A tryptophan sat amid the hydrophobic helices of our binding site, with charged residues around the rim. It belonged to a bacterial glycosyl transferase family 1 domain-containing protein.

The target sequence: MGKEIIIVTISLGNDGAERILTELARQWHHDGHEITVIQTSPNRYGTEYALPEGIEQIQIHTTSSNKILRFLQEIKALIGILKQRPNATCLSFLSASSFILAISSWFVKNRMVFSERNNPRKVPVGKHQQILRNFAFRFADAIVFQTEDAKSYFSNSIQRRGHIIPNPINGNLPEPYEGEREKIIVTACRLHPQKNLPMMINAFSMLADEFKEYKLVIYGQGVLEDELRQQIANLGLADRVLLPGFATNILEQERPCTMFVSSSDFEGISNSMLEAMGMGLPVVVTDCPVGGARMVIQDGVNGLLVPVGDTKTMYEKMKSILASPELAKRISVEAIKVRDTFPLSKIAKRWIDIL

The starting minibinder, 85 residues long: MSNFTAYSRLKDDGYYALVVFALIDGYYQAVDYYDGDVDNAEEIAKELLEKYISKDPELEFFVLYLDEDGDAFVLTKDGVEELDF

All structures and binding effects here were computed, not measured, and could be mistaken. In each round, a script mutated the parent, meaning the best design so far. Mutations were always in the binder.

## Round 1

We began with S2V, Y27F and V31L. On the target, S2 had grazed K109, Y27 had hydrogen-bonded to R44, and V31 had rested against H128. This binder was predicted to bind far more loosely, with no reliable pose. Phenylalanine lacks tyrosine's hydroxyl, so losing that hydrogen bond may have contributed.

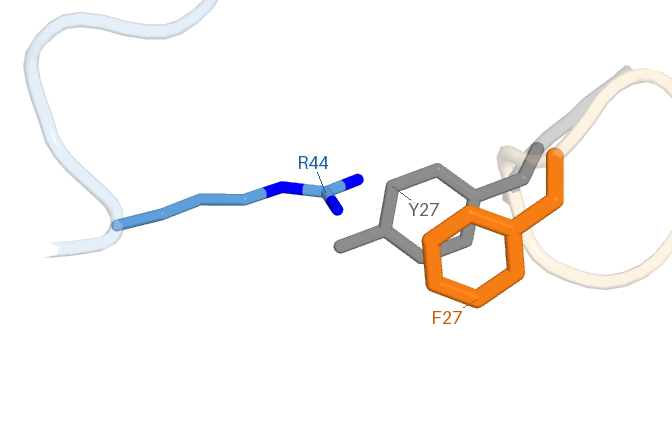
Y27F near target R44, overlaid on the parent's pose, with the old side chain gray, the new orange and target residues blue. These views use one predicted model apiece and draw its polar contacts as dashes; a bond that most other predictions lack is treated as absent in the text.

## Round 2

Next came D13T and V19A. D13 had formed salt bridges with target R138 and R161, while V19 had touched target F135. For this variant, predicted binding strength shrank, and the pose became uncertain. Removing a charge beside two arginines and trimming a hydrophobic contact were both plausible costs.

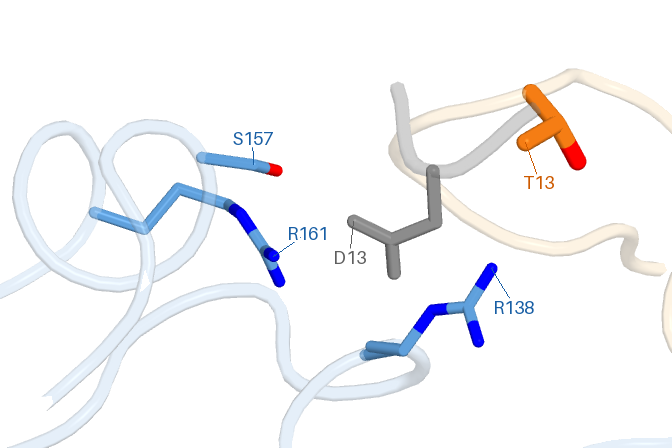
D13T with target R138, S157 and R161.

## Round 3

A6S, Q29N and L64V changed residues lying against target W106, H128, and both I103 and W106, respectively. They seemed to hurt modelled binding badly. No dependable pose emerged, but polar serine and shorter valine may have covered the tryptophan poorly.

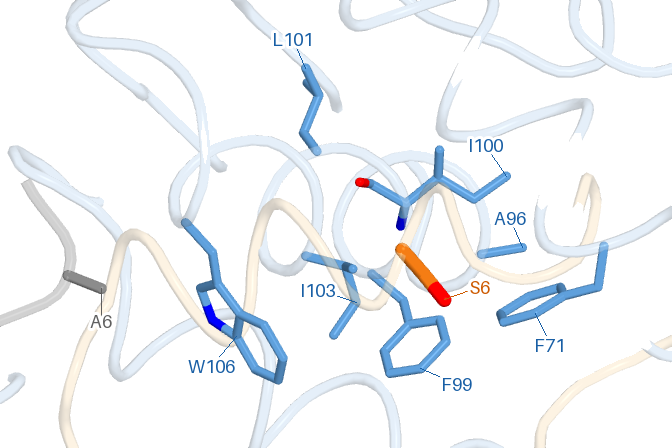
A6S overlaid on the parent's pose, with target F99, I103 and W106.

## Round 4

Y33T came with F85R. Y33 had touched target I131, and the terminal F85 had nestled among target L72, I75, K76, I79 and F107. The prediction was that binding weakened greatly, leaving no clear placement. Arginine probably suited that largely oily pocket poorly.

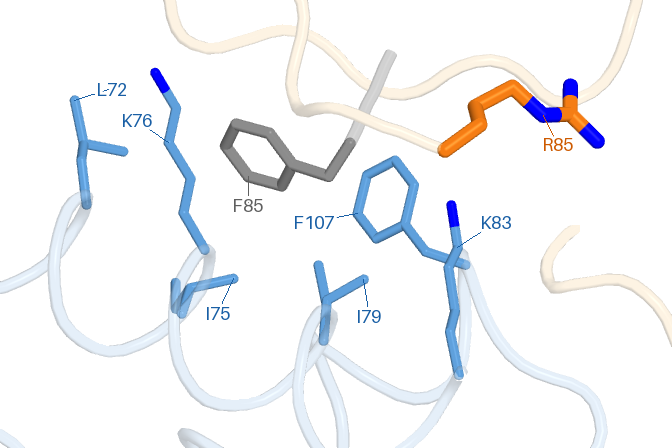
F85R with target L72, I75, I79 and F107.

## Round 5

Here we had S2A, R9M and D12Q. S2 and D12 had only skimmed the target, whereas R9 had bonded to its F139 backbone and paired with its D141. The model bound much more loosely, without settling into a pose. I suspected methionine, which could replace neither polar interaction.

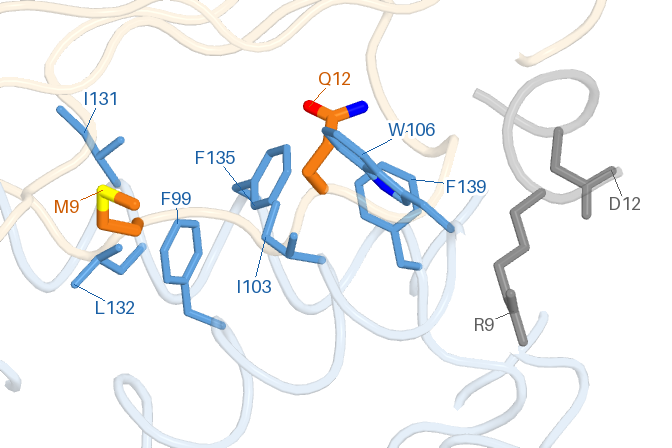
R9M and D12Q overlaid on the parent's pose, with target W106, F135 and F139.

## Round 6

A17T and V19I enlarged two side chains. A17 had brushed target W106 and F139, and V19 had met target F135. Computed binding strength fell sharply, and the placement was unreliable. Threonine may have been awkward beside those rings, though neither mutation was tested alone.

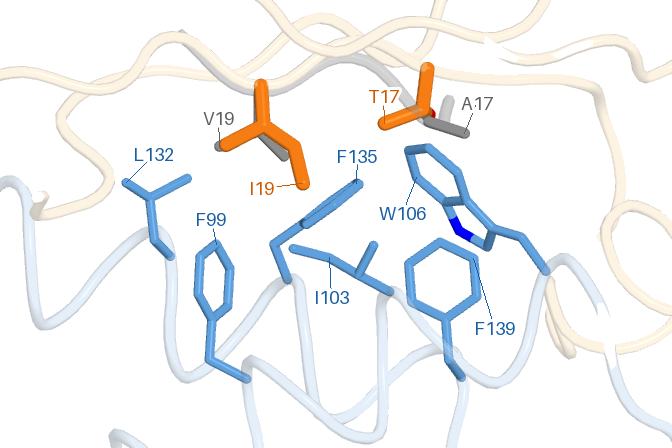
V19I and A17T with target W106, F135 and F139.

## Round 7

R9Y, L23W and V31S altered the binder's partners for target D141, K67 and H128, respectively. The trio appeared to harm predicted binding. W23 still lay against target K67, but Y9 and S31 hardly reached the target, and binder A30 lost target L132. The missing arginine salt bridge and backbone bond likely mattered.

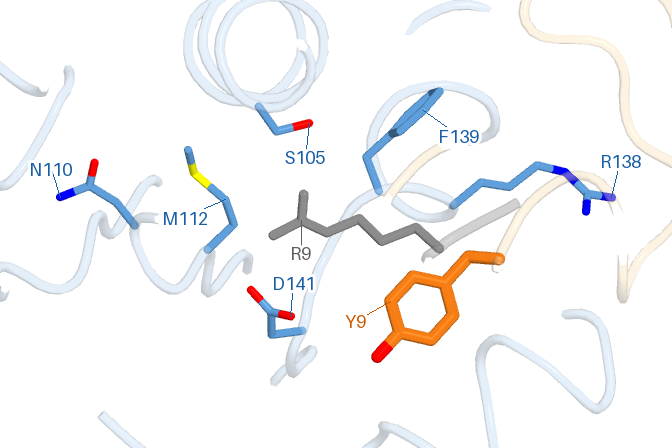
R9Y with target S105, F139 and D141.

## Round 8

Then came A30M and L66A. A30 had fitted against target I131 and L132, and L66 against target W106. Binding was expected to weaken markedly, and no trustworthy pose remained. Perhaps methionine crowded one spot while alanine left a gap at the other.

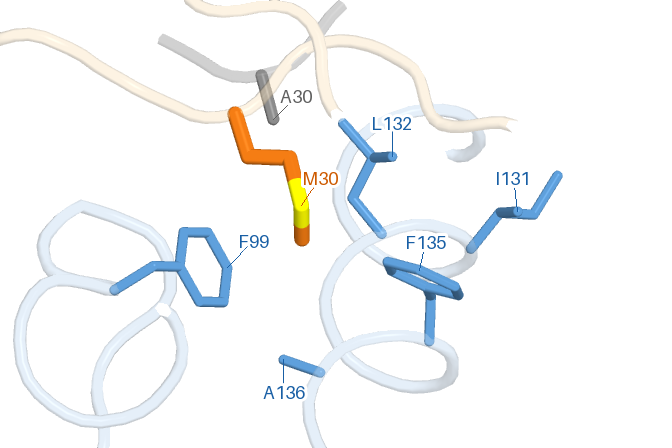
A30M with target I131, L132 and F135.

## Round 9

Y27L and L64Q replaced the tyrosine bonded to target R44 and the leucine covering target I103 and W106. The predicted hold was far looser, its geometry unresolved. A polar amide on that hydrophobic patch could have compounded the loss of the hydrogen bond.

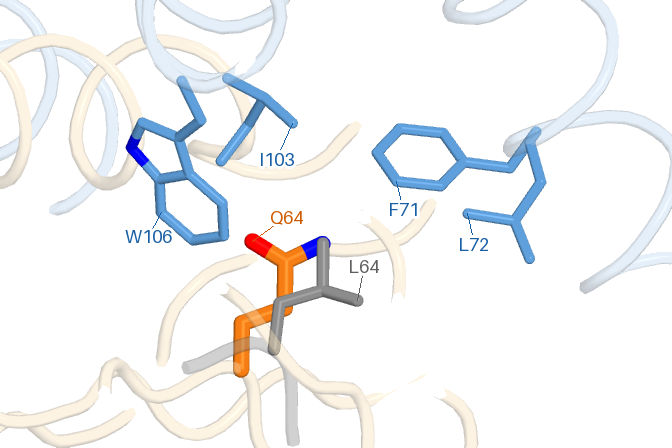
L64Q overlaid on the parent's pose, with target I103 and W106.

## Round 10

R9Y returned with V19G, changing residues that had engaged target D141 and F139, and target F135, respectively. Modelled affinity dropped steeply, with no convincing pose. Beyond the lost charge, glycine offered no side chain for packing and may have loosened its strand.

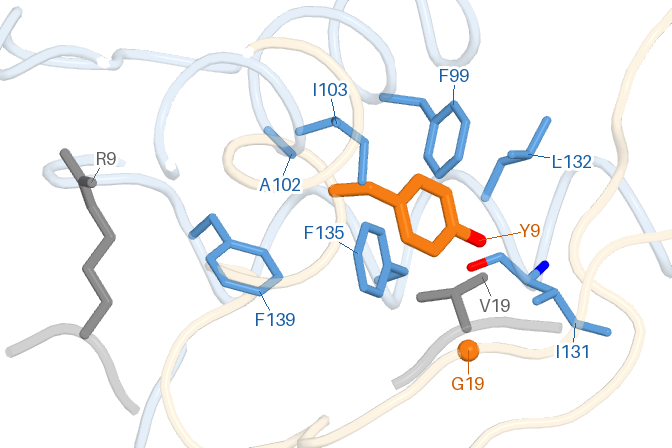
R9Y and V19G overlaid on the parent's pose, with target F135 and F139.

## Round 11

Y28H and F85L were made with the starting design still the parent. Y28 had bonded to the backbone of target K67 and I68 and touched target F71, while F85 had occupied the pocket by target I75. The pair seemed very damaging to computed binding, and the pose was doubtful. Leucine may have underfilled the pocket, although histidine could have shared the blame.

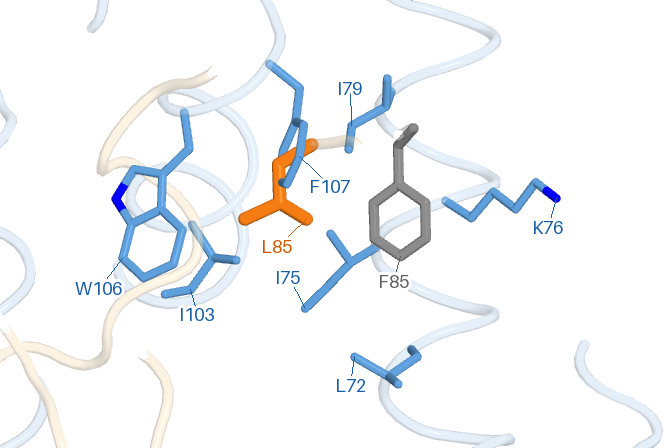
F85L overlaid on the parent's pose, with target I75, I79 and F107.

## Round 12

This round combined T5I, V19I and Y28V. On the target, T5 had grazed K109, V19 had touched F135, and Y28 had engaged K67, I68 and F71. Binding was predicted to strengthen, and this variant became the parent.

I5 now leaned on target K109, I19 reached target I103 and W106 as well as F135, and V28 kept target F71. Binder R9 gained bonds to the backbone of target S105 and V108, while binder A6 and D13 lost contacts. Better hydrophobic packing plausibly outweighed the losses. Since V19I had also appeared in round 6, its companions evidently mattered.

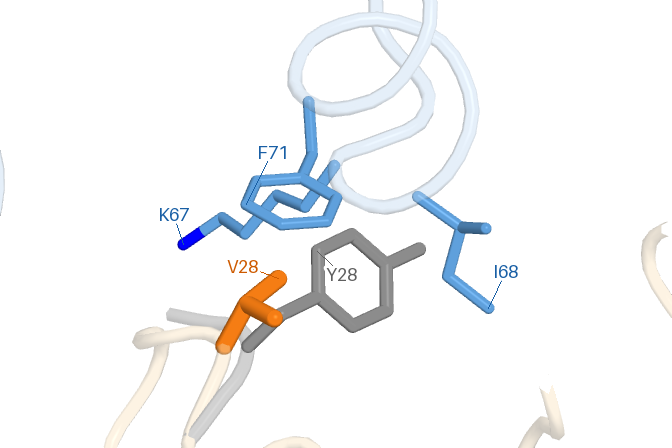
Y28V with target K67, I68 and F71.

## Round 13

F21W, A30S and D84E followed. In this parent, F21 had touched target F71, A30 had met target L132, and D84 had formed a salt bridge with target K76. The variant was modelled as binding much more loosely, without a secure pose. Tryptophan's bulk or serine's polarity may have disturbed the hydrophobic face.

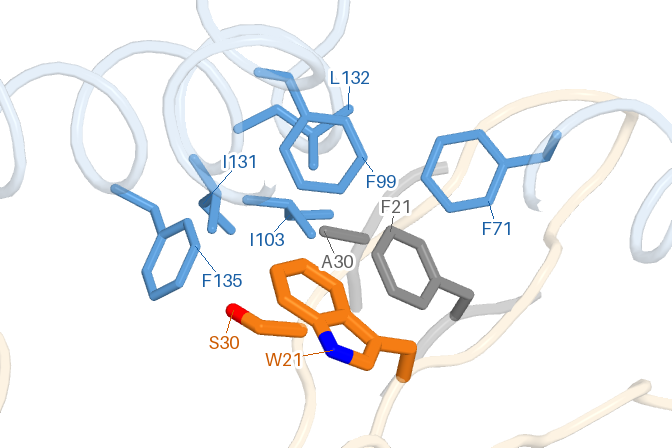
F21W and A30S with target F71, F99 and L132.

## Round 14

F21I and F62Y changed two rings that had flanked target F71, with F62 also touching target I68. Predicted binding strength shrank greatly, and the arrangement was unclear. A buried hydroxyl or isoleucine's branching near the backbone might have been responsible.

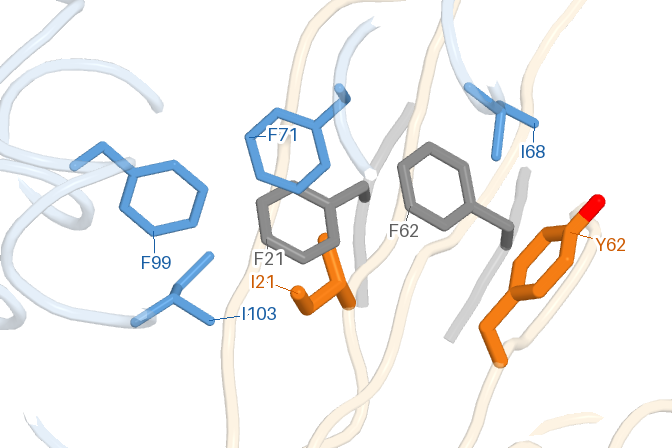
F21I and F62Y with target I68, F71 and F99.

## Round 15

F21L was paired with Y65F. F21 had lain against target F71, whereas Y65 had made no lasting contact. The mutations seemed to help predicted binding, and both were carried forward.

L21 settled against target F99, and F65 just brushed target W106. Binder A6 gained packing and a backbone hydrogen bond with that tryptophan, and binder L23 met target K67, although I19 lost target I103 and W106. The smaller leucine may have let the binder reseat, but I could not credit either mutation alone.

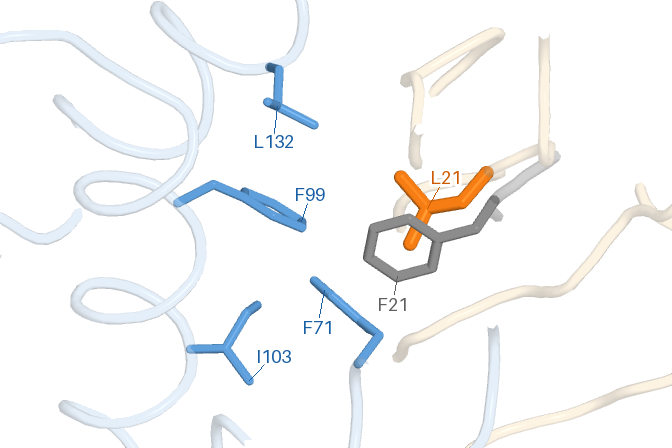
F21L with target F71, F99, I103 and L132.

## Round 16

F62M and L66N replaced residues that had covered target I68 and F71, and target W106, respectively. The calculation suggested much weaker binding and gave no firm pose. Losing a flat ring and putting a short amide beside tryptophan probably eroded the packing.

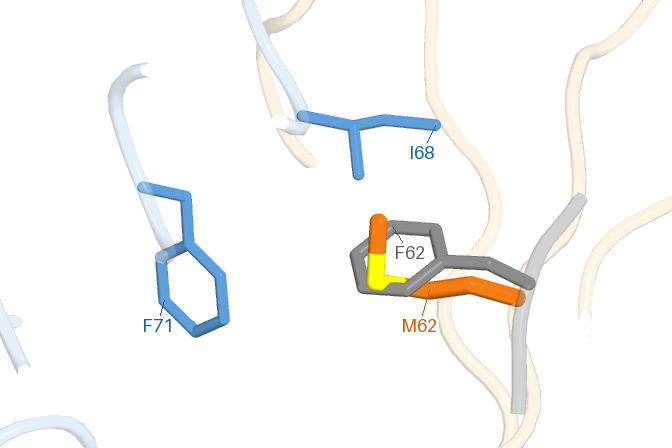
F62M overlaid on the parent's pose, with target I68 and F71.

## Round 17

D71R and L75A changed two residues in the binder's fourth strand, neither in steady contact with the target. This binder was predicted to bind more tightly and became the parent. The new residues made no steady contact either, so the contacts did not explain the gain.

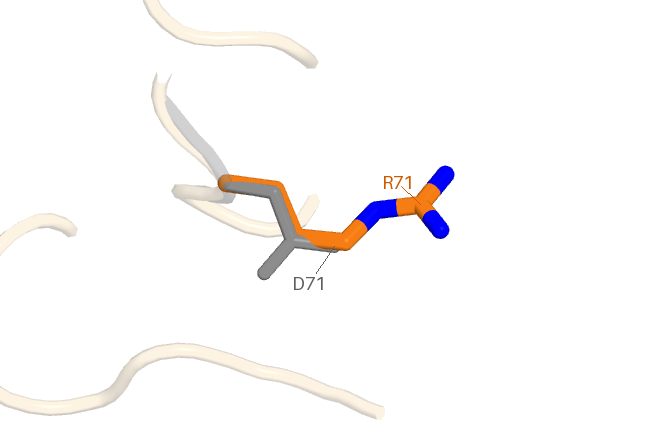
D71R, with no target residue close enough to draw.

## What the predictions favored

The round 17 design was the best overall, with predicted binding far better than at the start. It carried T5I, V19I, F21L, Y28V, Y65F, D71R and L75A.

The final sequence: MSNFIAYSRLKDDGYYALIVLALIDGYVQAVDYYDGDVDNAEEIAKELLEKYISKDPELEFFVLFLDEDGRAFVATKDGVEELDF

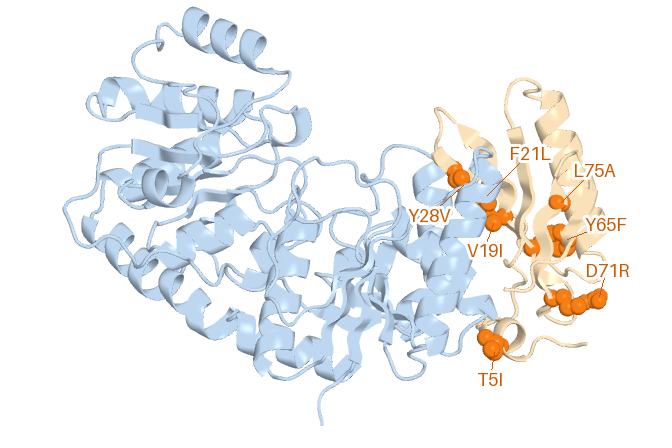
The final complex, with the target pale blue, the binder pale orange and side chains that differ from the start as orange spheres.

Because mutations always came in groups, the lessons for single positions remained inferences. The predictions favored a broad hydrophobic face. Binder I5, A6, L66 and A72 surrounded target W106, and binder L64 covered target I103. Aliphatic residues suited binder positions 19, 21 and 28, against target F135, F99 and F71, while a small alanine at 30 fitted beside target I131 and L132. Phenylalanine was favored at binder position 62, against target I68 and F71, and at 85, in the pocket lined by target I75, I79 and F107. At the rim, binder R9 supplied both a positive charge for target D141 and hydrogen bonds to the target backbone.

The predictions disfavored combinations that removed that arginine, shrank position 19, added bulk at 21 or 30, replaced the phenylalanine at 62 or 85, or put smaller or polar side chains at 64 and 66.